A binder for this site on YceD, the large ribosomal RNA subunit accumulation protein from Salinisphaera, had to reconcile different kinds of chemistry. Nonpolar side chains needed covering, yet they lay among acidic groups and loop backbone that would give up water only at a cost unless offered polar partners.

Target sequence: MSSGQQLTRQIDYRRRALDKANLGGHLTLSALPRTKEVVVADSGVPVKVSLQLDEDVQRRVVLTGRVQTTLMLACQLCLQPTEETMDVGVAGIVVASDEAAAAVPREWEPILTDGDMLDVHALIDDELLLALPMTVQCDRPECRAAYDTEQQAPEETPAEKKPNPFAALKSLKSDDDASR

The starting binder was a 76-residue minibinder, with two helices joined by a loop: VAVSQVEEQIEYYTKRFSLRLEALKEKMKTSKKTSKKTKKKIIKVLKQKPKFFKFMKKIMKKLKKKKKKKKKKKKK

Predicted structure:
């Protein structure tokens, strides 16, 4: 099937590489469960994928591709949905063992699979998660105005008693930690 | 509203960063020898780690400030 169709989850990557296949299609976020967890609204833009499989001179399976979409992510300030355009390149050598992964040239990334089939949905899910921006910020004037107002008041009392979700990473503490 | 909004920010960005770290850990598992491209991805995520903690620190200060205002409102 060509572009405009939903990509199959599992592909026979060795056969596709022998055929020098070009695989194109679209995915919905239902196929990308971890990426879906950070999306806060439907952008109406499907995940467009194009993949090429080929063999290199050592008969290793080379996968290259491109993933394009628009994700609705929560604004770092107001949490309202904000469009983030994603255009991510994918490239790697598909291998079925840790030993084969260790032999992949340093210029290439190993793509490890558990068998004869490659899970393309999982691959794309990982690549989108890694490509996410750390934060996003919307253009709403009321959001920017509220942020500027809250920025000016300095912290005053150290009476924090409740559990801090980052306490396991680092303790908040007294004045000797004010190094900045 | 304001306190719960800040708590939602903390939960959302914590979850987002955790999902990225899990994906990074999967990439690290697939190679005993770190490829150049895998190293670049690792370094890119790790370079964001200090910015992420700085951002979360700002949010925590905002939470403390809003709780202080909430205490003042209750005492009236």
């Amino acid at each position: 099937m060509s572009s405009g169709q939903q990509l199959t989850r599992q592909i026979d990557y060795r056969r596709r590489a022998l055929d020098k296949a070009n695989l194109g299609g679209h995915l919905t976020l239902s196929a990308l469960p971890r990426t879906k967890e950070v999306v806060v609204a439907d952008s109406g833009v499907p995940v467009k994928v194009s993949l090429q499989l080929d063999e290199d001179v050592q008969r290793r399976v080379v996968l290259t591709g491109r993933v394009q979409t628009t994700l609705m992510l929560a604004c770092q300030l107001c949490l309202q949905p904000t469009e983030e355009t994603m255009d991510v390149g994918v490239a790697g050598i598909v291998v079925a063992s840790d030993e084969a992964a260790a032999a992949v040239p340093r210029e290439w990334e190993p793509i490890l699979t558990d068998g004869d089939m490659l899970d393309v949905h999982a691959l794309i899910d990982d690549e989108l998660l890694l490509a996410l921006p750390m934060t996003v910020q919307c253009d709403r004037p009321e959001c920017r105005a509220a942020y500027d107002t809250e920025q000016q008041a300095p912290e005053e009392t150290p009476a924090e008693k409740k559990p801090n979700p980052f306490a396991a990473l680092k303790s908040l503490k007294s004045d000797d930690d004010a190094s900045r | 509203v304001a306190v719960s909004q800040v708590e939602e920010q903390i939960e959302y960005y914590t979850k987002r960063f955790s999902l990225r770290l899990e994906a990074l850990k999967e990439k690290m598992k697939t190679s005993k020898k770190t490829s150049k491209k895998t190293k670049k991805k690792i370094i890119k995520v790790l370079k964001q780690k200090p910015k992420f903690f700085k951002f979360m620190k700002k949010i925590m200060k905002k939470l403390k400030k809003k709780k202080k205002k909430k205490k003042k409102k209750k005492k009236k």

All structures and outcomes came from computational prediction, and binding was never measured. Each round applied one or two swaps to the binder and was compared with the best design so far.

## Round 1: T30L and T38R

T30, in the binder's first helix, rested on target L112, while T38, in the second, grazed target E109 and P110. Together, T30L and T38R were computed to be unfavorable. The leucine reached target P110 as well as L112, and the arginine lay against P110, but the pose shifted. The longer side chains may have displaced the binder.

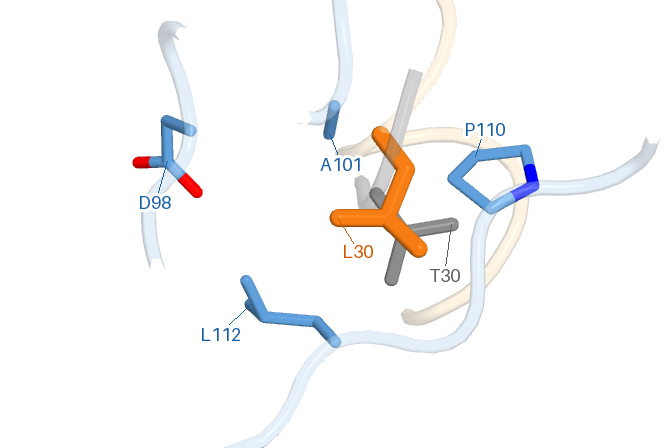
T30L near target P110 and L112, with the old side chain gray, the new one orange and target residues blue. Throughout, dashed lines are the polar contacts of just the one model drawn; only those that persist from model to model count as bonds in the text.

## Round 2: Y13K and S35D

First-helix Y13 hydrogen-bonded to the backbone of target A74 and Q76 and covered Q76 and T135. Loop residue S35 touched target R106 and bonded to the W108 backbone. Combining Y13K with S35D was computed to be strongly unfavorable, and no reliable pose emerged. Losing tyrosine's ring and hydroxyl was a plausible cause, although S35D could have contributed.

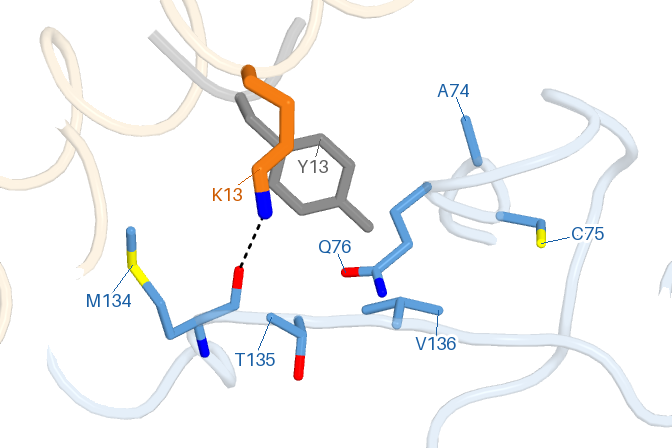
Y13K with target A74, Q76 and T135.

## Round 3: K27R

K27, in the first helix, formed salt bridges with target E109 and E127 and lay against E109 and L130. K27R made no appreciable computed difference and was not kept. Arginine preserved the salt bridges but left L130, suggesting that either cation could serve this acidic patch.

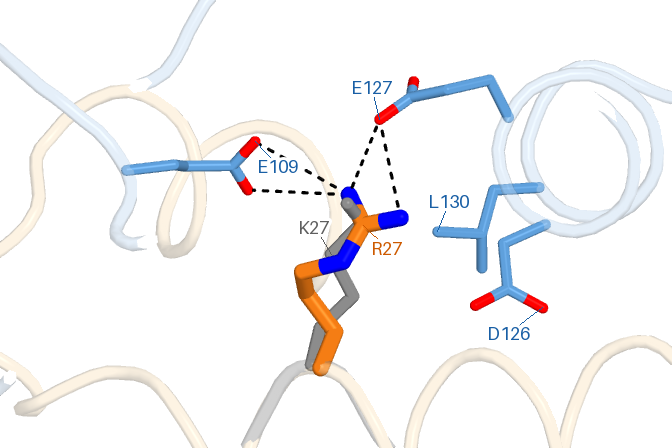
K27R with target E109, E127 and L130.

## Round 4: F52W and M60I

In the second helix, F52 rested on target M134, whereas M60 had no persistent partner. F52W with M60I was computed to be unfavorable. The binder could not be placed with confidence, so any explanation was tentative: tryptophan may have been too bulky, or isoleucine may have disturbed the helix.

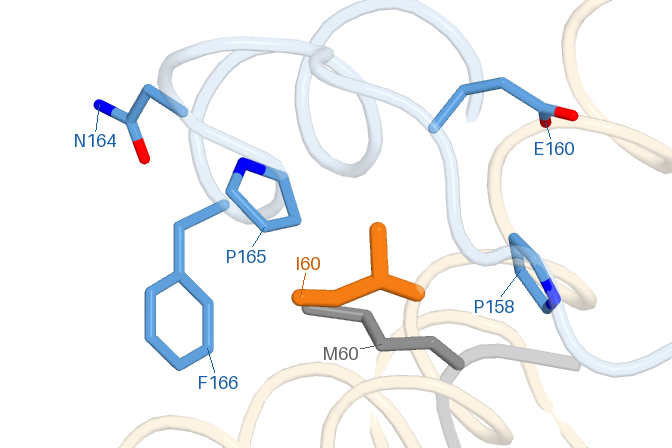
M60I with target P158, P165 and F166.

## Round 5: L24Q and F52G

L24Q replaced a first-helix residue that only brushed target L130, and F52G removed the ring lying on target M134. The computed effect was strongly unfavorable, with no dependable pose. Both swaps removed nonpolar surface, and glycine tends to destabilize helices, so either could have been responsible.

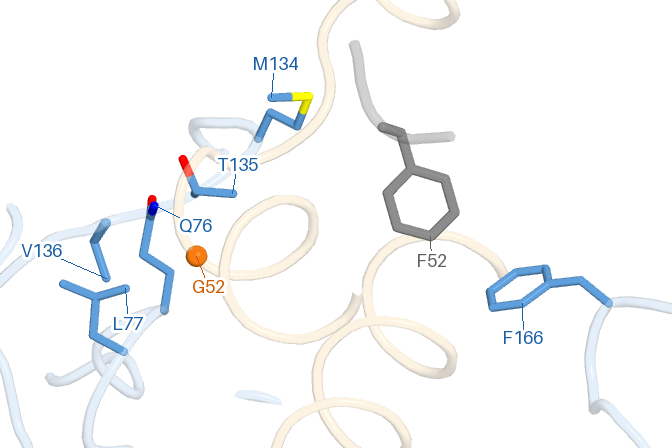
F52G, laid onto the earlier design's pose, with target Q76, M134 and T135.

## Round 6: L24V and K36M

L24 lay at the edge of target L130, and K36, at the start of the second helix, shared a backbone-to-backbone hydrogen bond with target R106. L24V with K36M was computed to be favorable and became the best design so far.

Valine still only brushed L130, while methionine kept the hydrogen bond and settled against R106. Elsewhere, binder E8 gained contact with target L79. Removing a positive charge beside an arginine probably helped, but neither swap was tested alone.

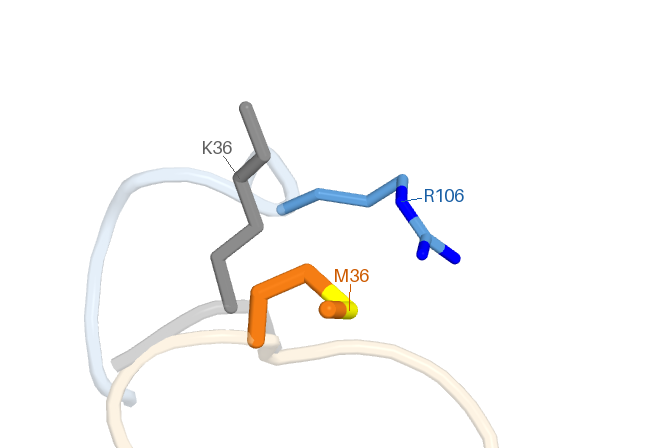
K36M beside target R106.

## Round 7: K58E

K58, in the second helix, had no lasting contact with the target. K58E was computed to be essentially neutral and was not retained. Glutamate found no partner either, consistent with a position that contributed little to the interface.

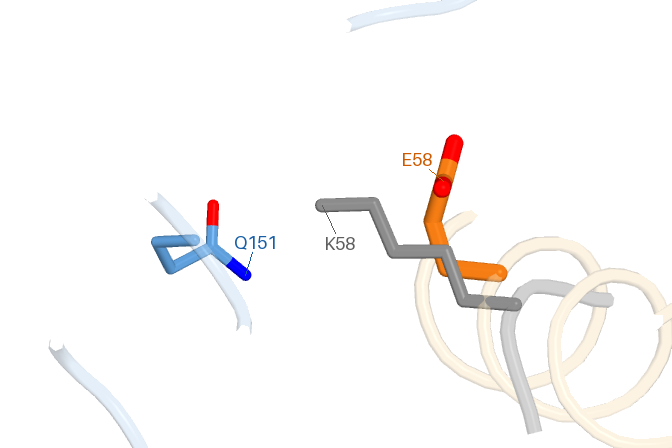
K58E near target Q151.

## Round 8: E8K and S35D

First-helix E8 lay against target L79, and S35 bonded to the target's W108 backbone. The result of E8K with S35D was computed to be unfavorable. Lysine scarcely reached L79, and aspartate touched R106 but lost the W108 bond. Either loss could have mattered, and aspartate's inability to donate a side-chain hydrogen bond may have counted against it here and in round 2.

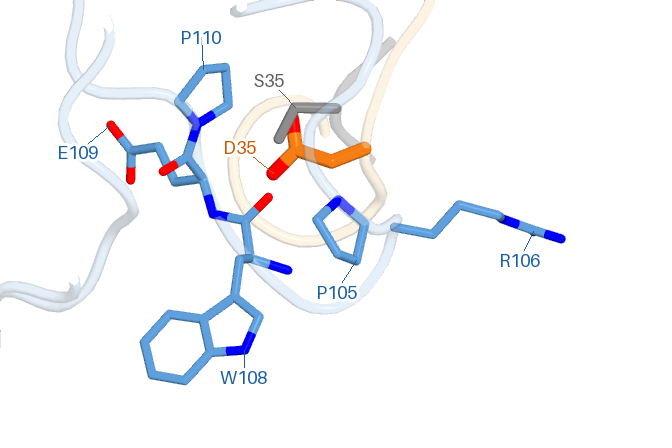
S35D with target R106 and W108.

## Round 9: F52I

F52I alone exchanged the aromatic ring on target M134 for a branched aliphatic side chain. It was computed to be strongly unfavorable. Isoleucine still touched M134, although binder E8 lost contact with target L79. Nonpolar contact alone was apparently insufficient, perhaps because a flat ring fitted methionine better.

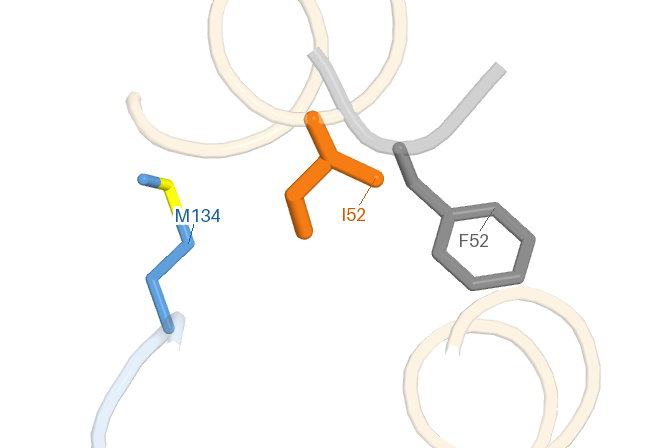
F52I beside target M134.

## Round 10: F52L

F52L placed leucine, which suits helices better than isoleucine, at the same contact with target M134. This swap was also computed to be strongly unfavorable. Leucine still reached M134, so the contacts did not explain the penalty. Together with the earlier variants, it suggested a need for phenylalanine's particular size and shape.

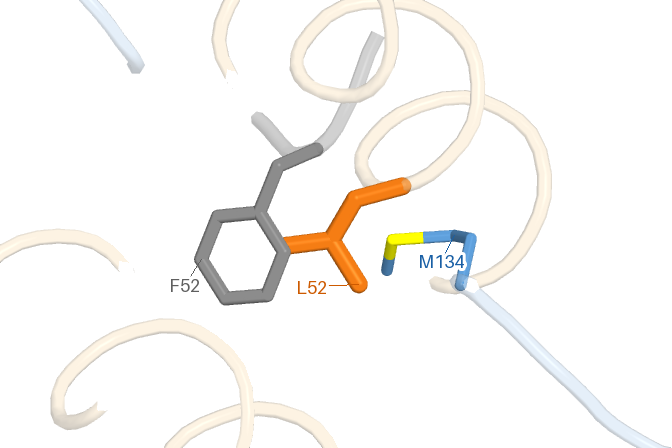
F52L beside target M134.

## Round 11: R16M and K37M

First-helix R16 lay on target V38 and L132 and bonded to the backbone of P133 and M134. Second-helix K37 grazed target R106 and E107. R16M and K37M were jointly computed to be favorable, and both were carried forward.

M16 kept the nonpolar contacts without the hydrogen bonds, and M37 spread over target E107, W108 and E109. Binder Y13 gained a bond to the target's V136 backbone. Avoiding a buried charge at position 16 and adding packing at 37 were both plausible benefits, which could not be separated.

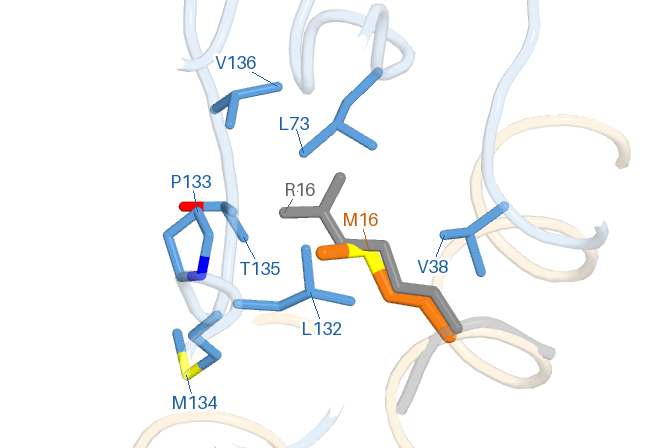
R16M with target V38, L132, P133 and M134.

## Round 12: A23V

A23, in the first helix, faced target L129 and L130. Enlarging it through A23V was computed to be favorable, giving a new best design so far. Valine touched both leucines and reached target D126, while binder L19 and T38 gained packing on target L129 and E109, respectively. The extra methyl groups probably filled space that alanine had left open.

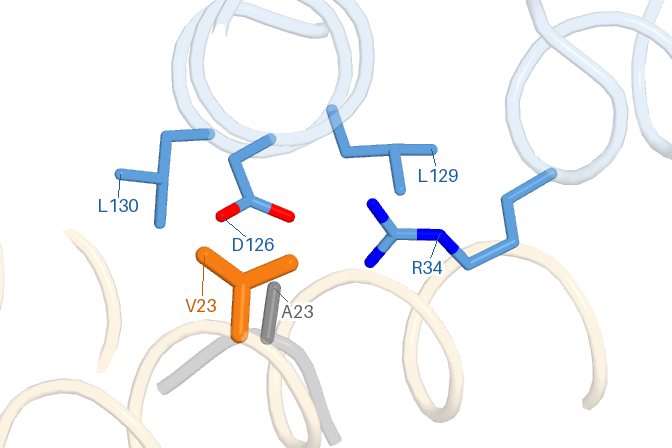
A23V with target D126, L129 and L130.

## Round 13: K41V and F52L

Second-helix K41 lay on target E109 and L130 and formed salt bridges with E109 and E127; F52 covered target M134. K41V with F52L was computed to be strongly unfavorable. Valine retained only L130, leucine stayed on M134, and binder R20 lost its backbone bonds to target L129 and L130. Because F52L had been costly alone, the effect of K41V remained uncertain.

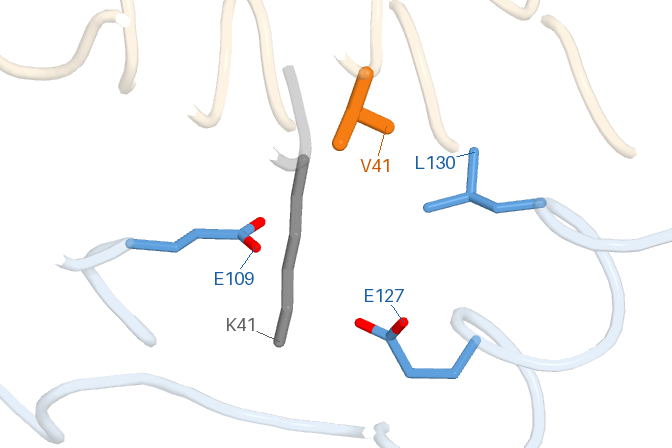
K41V with target E109, E127 and L130.

## Round 14: R20K and T34R

First-helix R20 bonded to the backbone of target L129, L130 and L132 and rested on L132. Loop residue T34 skimmed target R106. Making R20K and T34R together was computed to be unfavorable. Lysine kept the bonds but packed on M134 instead of L132, and the new arginine only grazed target A102 and R106. Altered packing or repulsion from R106 may have been responsible.

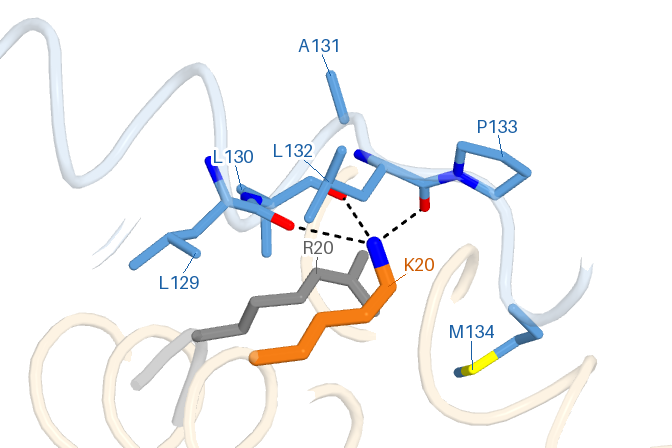
R20K with target L129, L130, L132 and M134.

## Round 15: L19N and T38N

First-helix L19 nestled against target R34, E37 and L129, and binder T38 touched target E109. For L19N with T38N, the computed outcome was strongly unfavorable. N19 exchanged its packing for a hydrogen bond to target E37, N38 had no stable partner, and the pose moved. The new bond probably could not compensate for the lost packing.

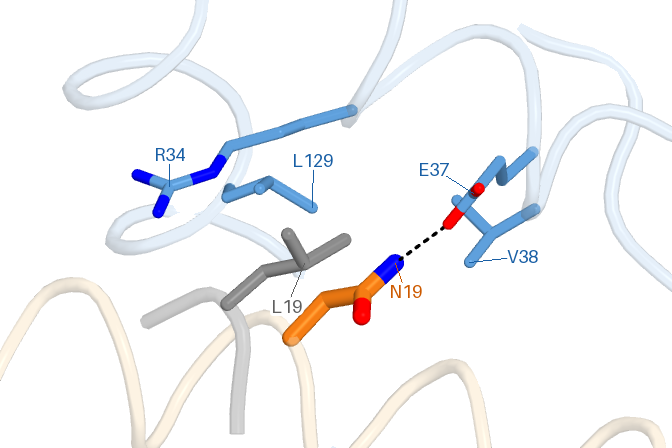
L19N with target R34, E37 and L129.

## Round 16: K41A and K66N

K41 paired with target E109 and E127, and K66, farther along the second helix, paired with target E150. Neutralizing both through K41A and K66N was computed to be unfavorable. Alanine touched only target L130, asparagine made no steady contact, and binder S35 lost its bond to target W108. The missing salt bridges were a likely cause, although neither lysine's share was isolated.

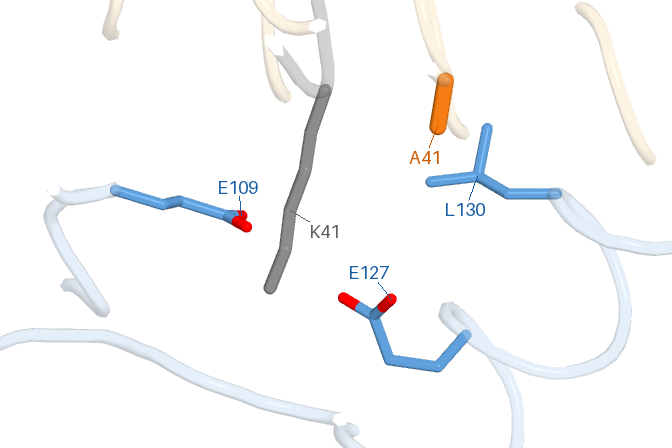
K41A with target E109, E127 and L130.

## The final design and its interface

The best design overall came from round 12 and carried R16M, A23V, L24V, K36M and K37M. It was computed to be far more favorable than the start, with a confidently predicted interface, although the M37 contacts did not persist.

Final sequence: VAVSQVEEQIEYYTKMFSLRLEVVKEKMKTSKKTSMMTKKKIIKVLKQKPKFFKFMKKIMKKLKKKKKKKKKKKKK

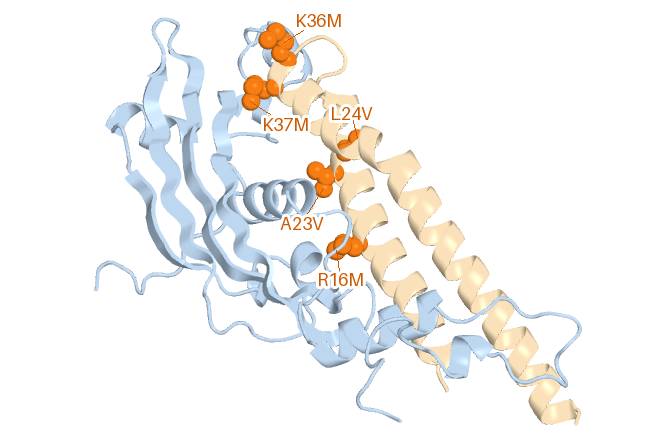
The final complex, with the target pale blue, the binder pale orange and side chains differing from the start as orange spheres.

The predictions favored nonpolar binder residues M16, L19 and V23 across target V38, L129, L130 and L132, and uncharged M36 beside target R106. Binder Q5, Q9, Y12, Y13, R20 and S35 supplied hydrogen bonds to the target's backbone, with the tyrosines also providing packing. Positive charges at binder positions 27, 41, 62 and 66 met target E109, E127 and E150, with lysine or arginine serving at 27.

The clearest predicted preferences, from single swaps, were valine over alanine at binder position 23 and phenylalanine at 52, against target M134, where isoleucine and leucine were to be avoided. Less certainly, because the swaps came in pairs, the predictions discouraged lysine at 13 or 20, asparagine at 19, aspartate at 35, longer side chains at 30 and 38, and removal of the lysines facing the target's glutamates.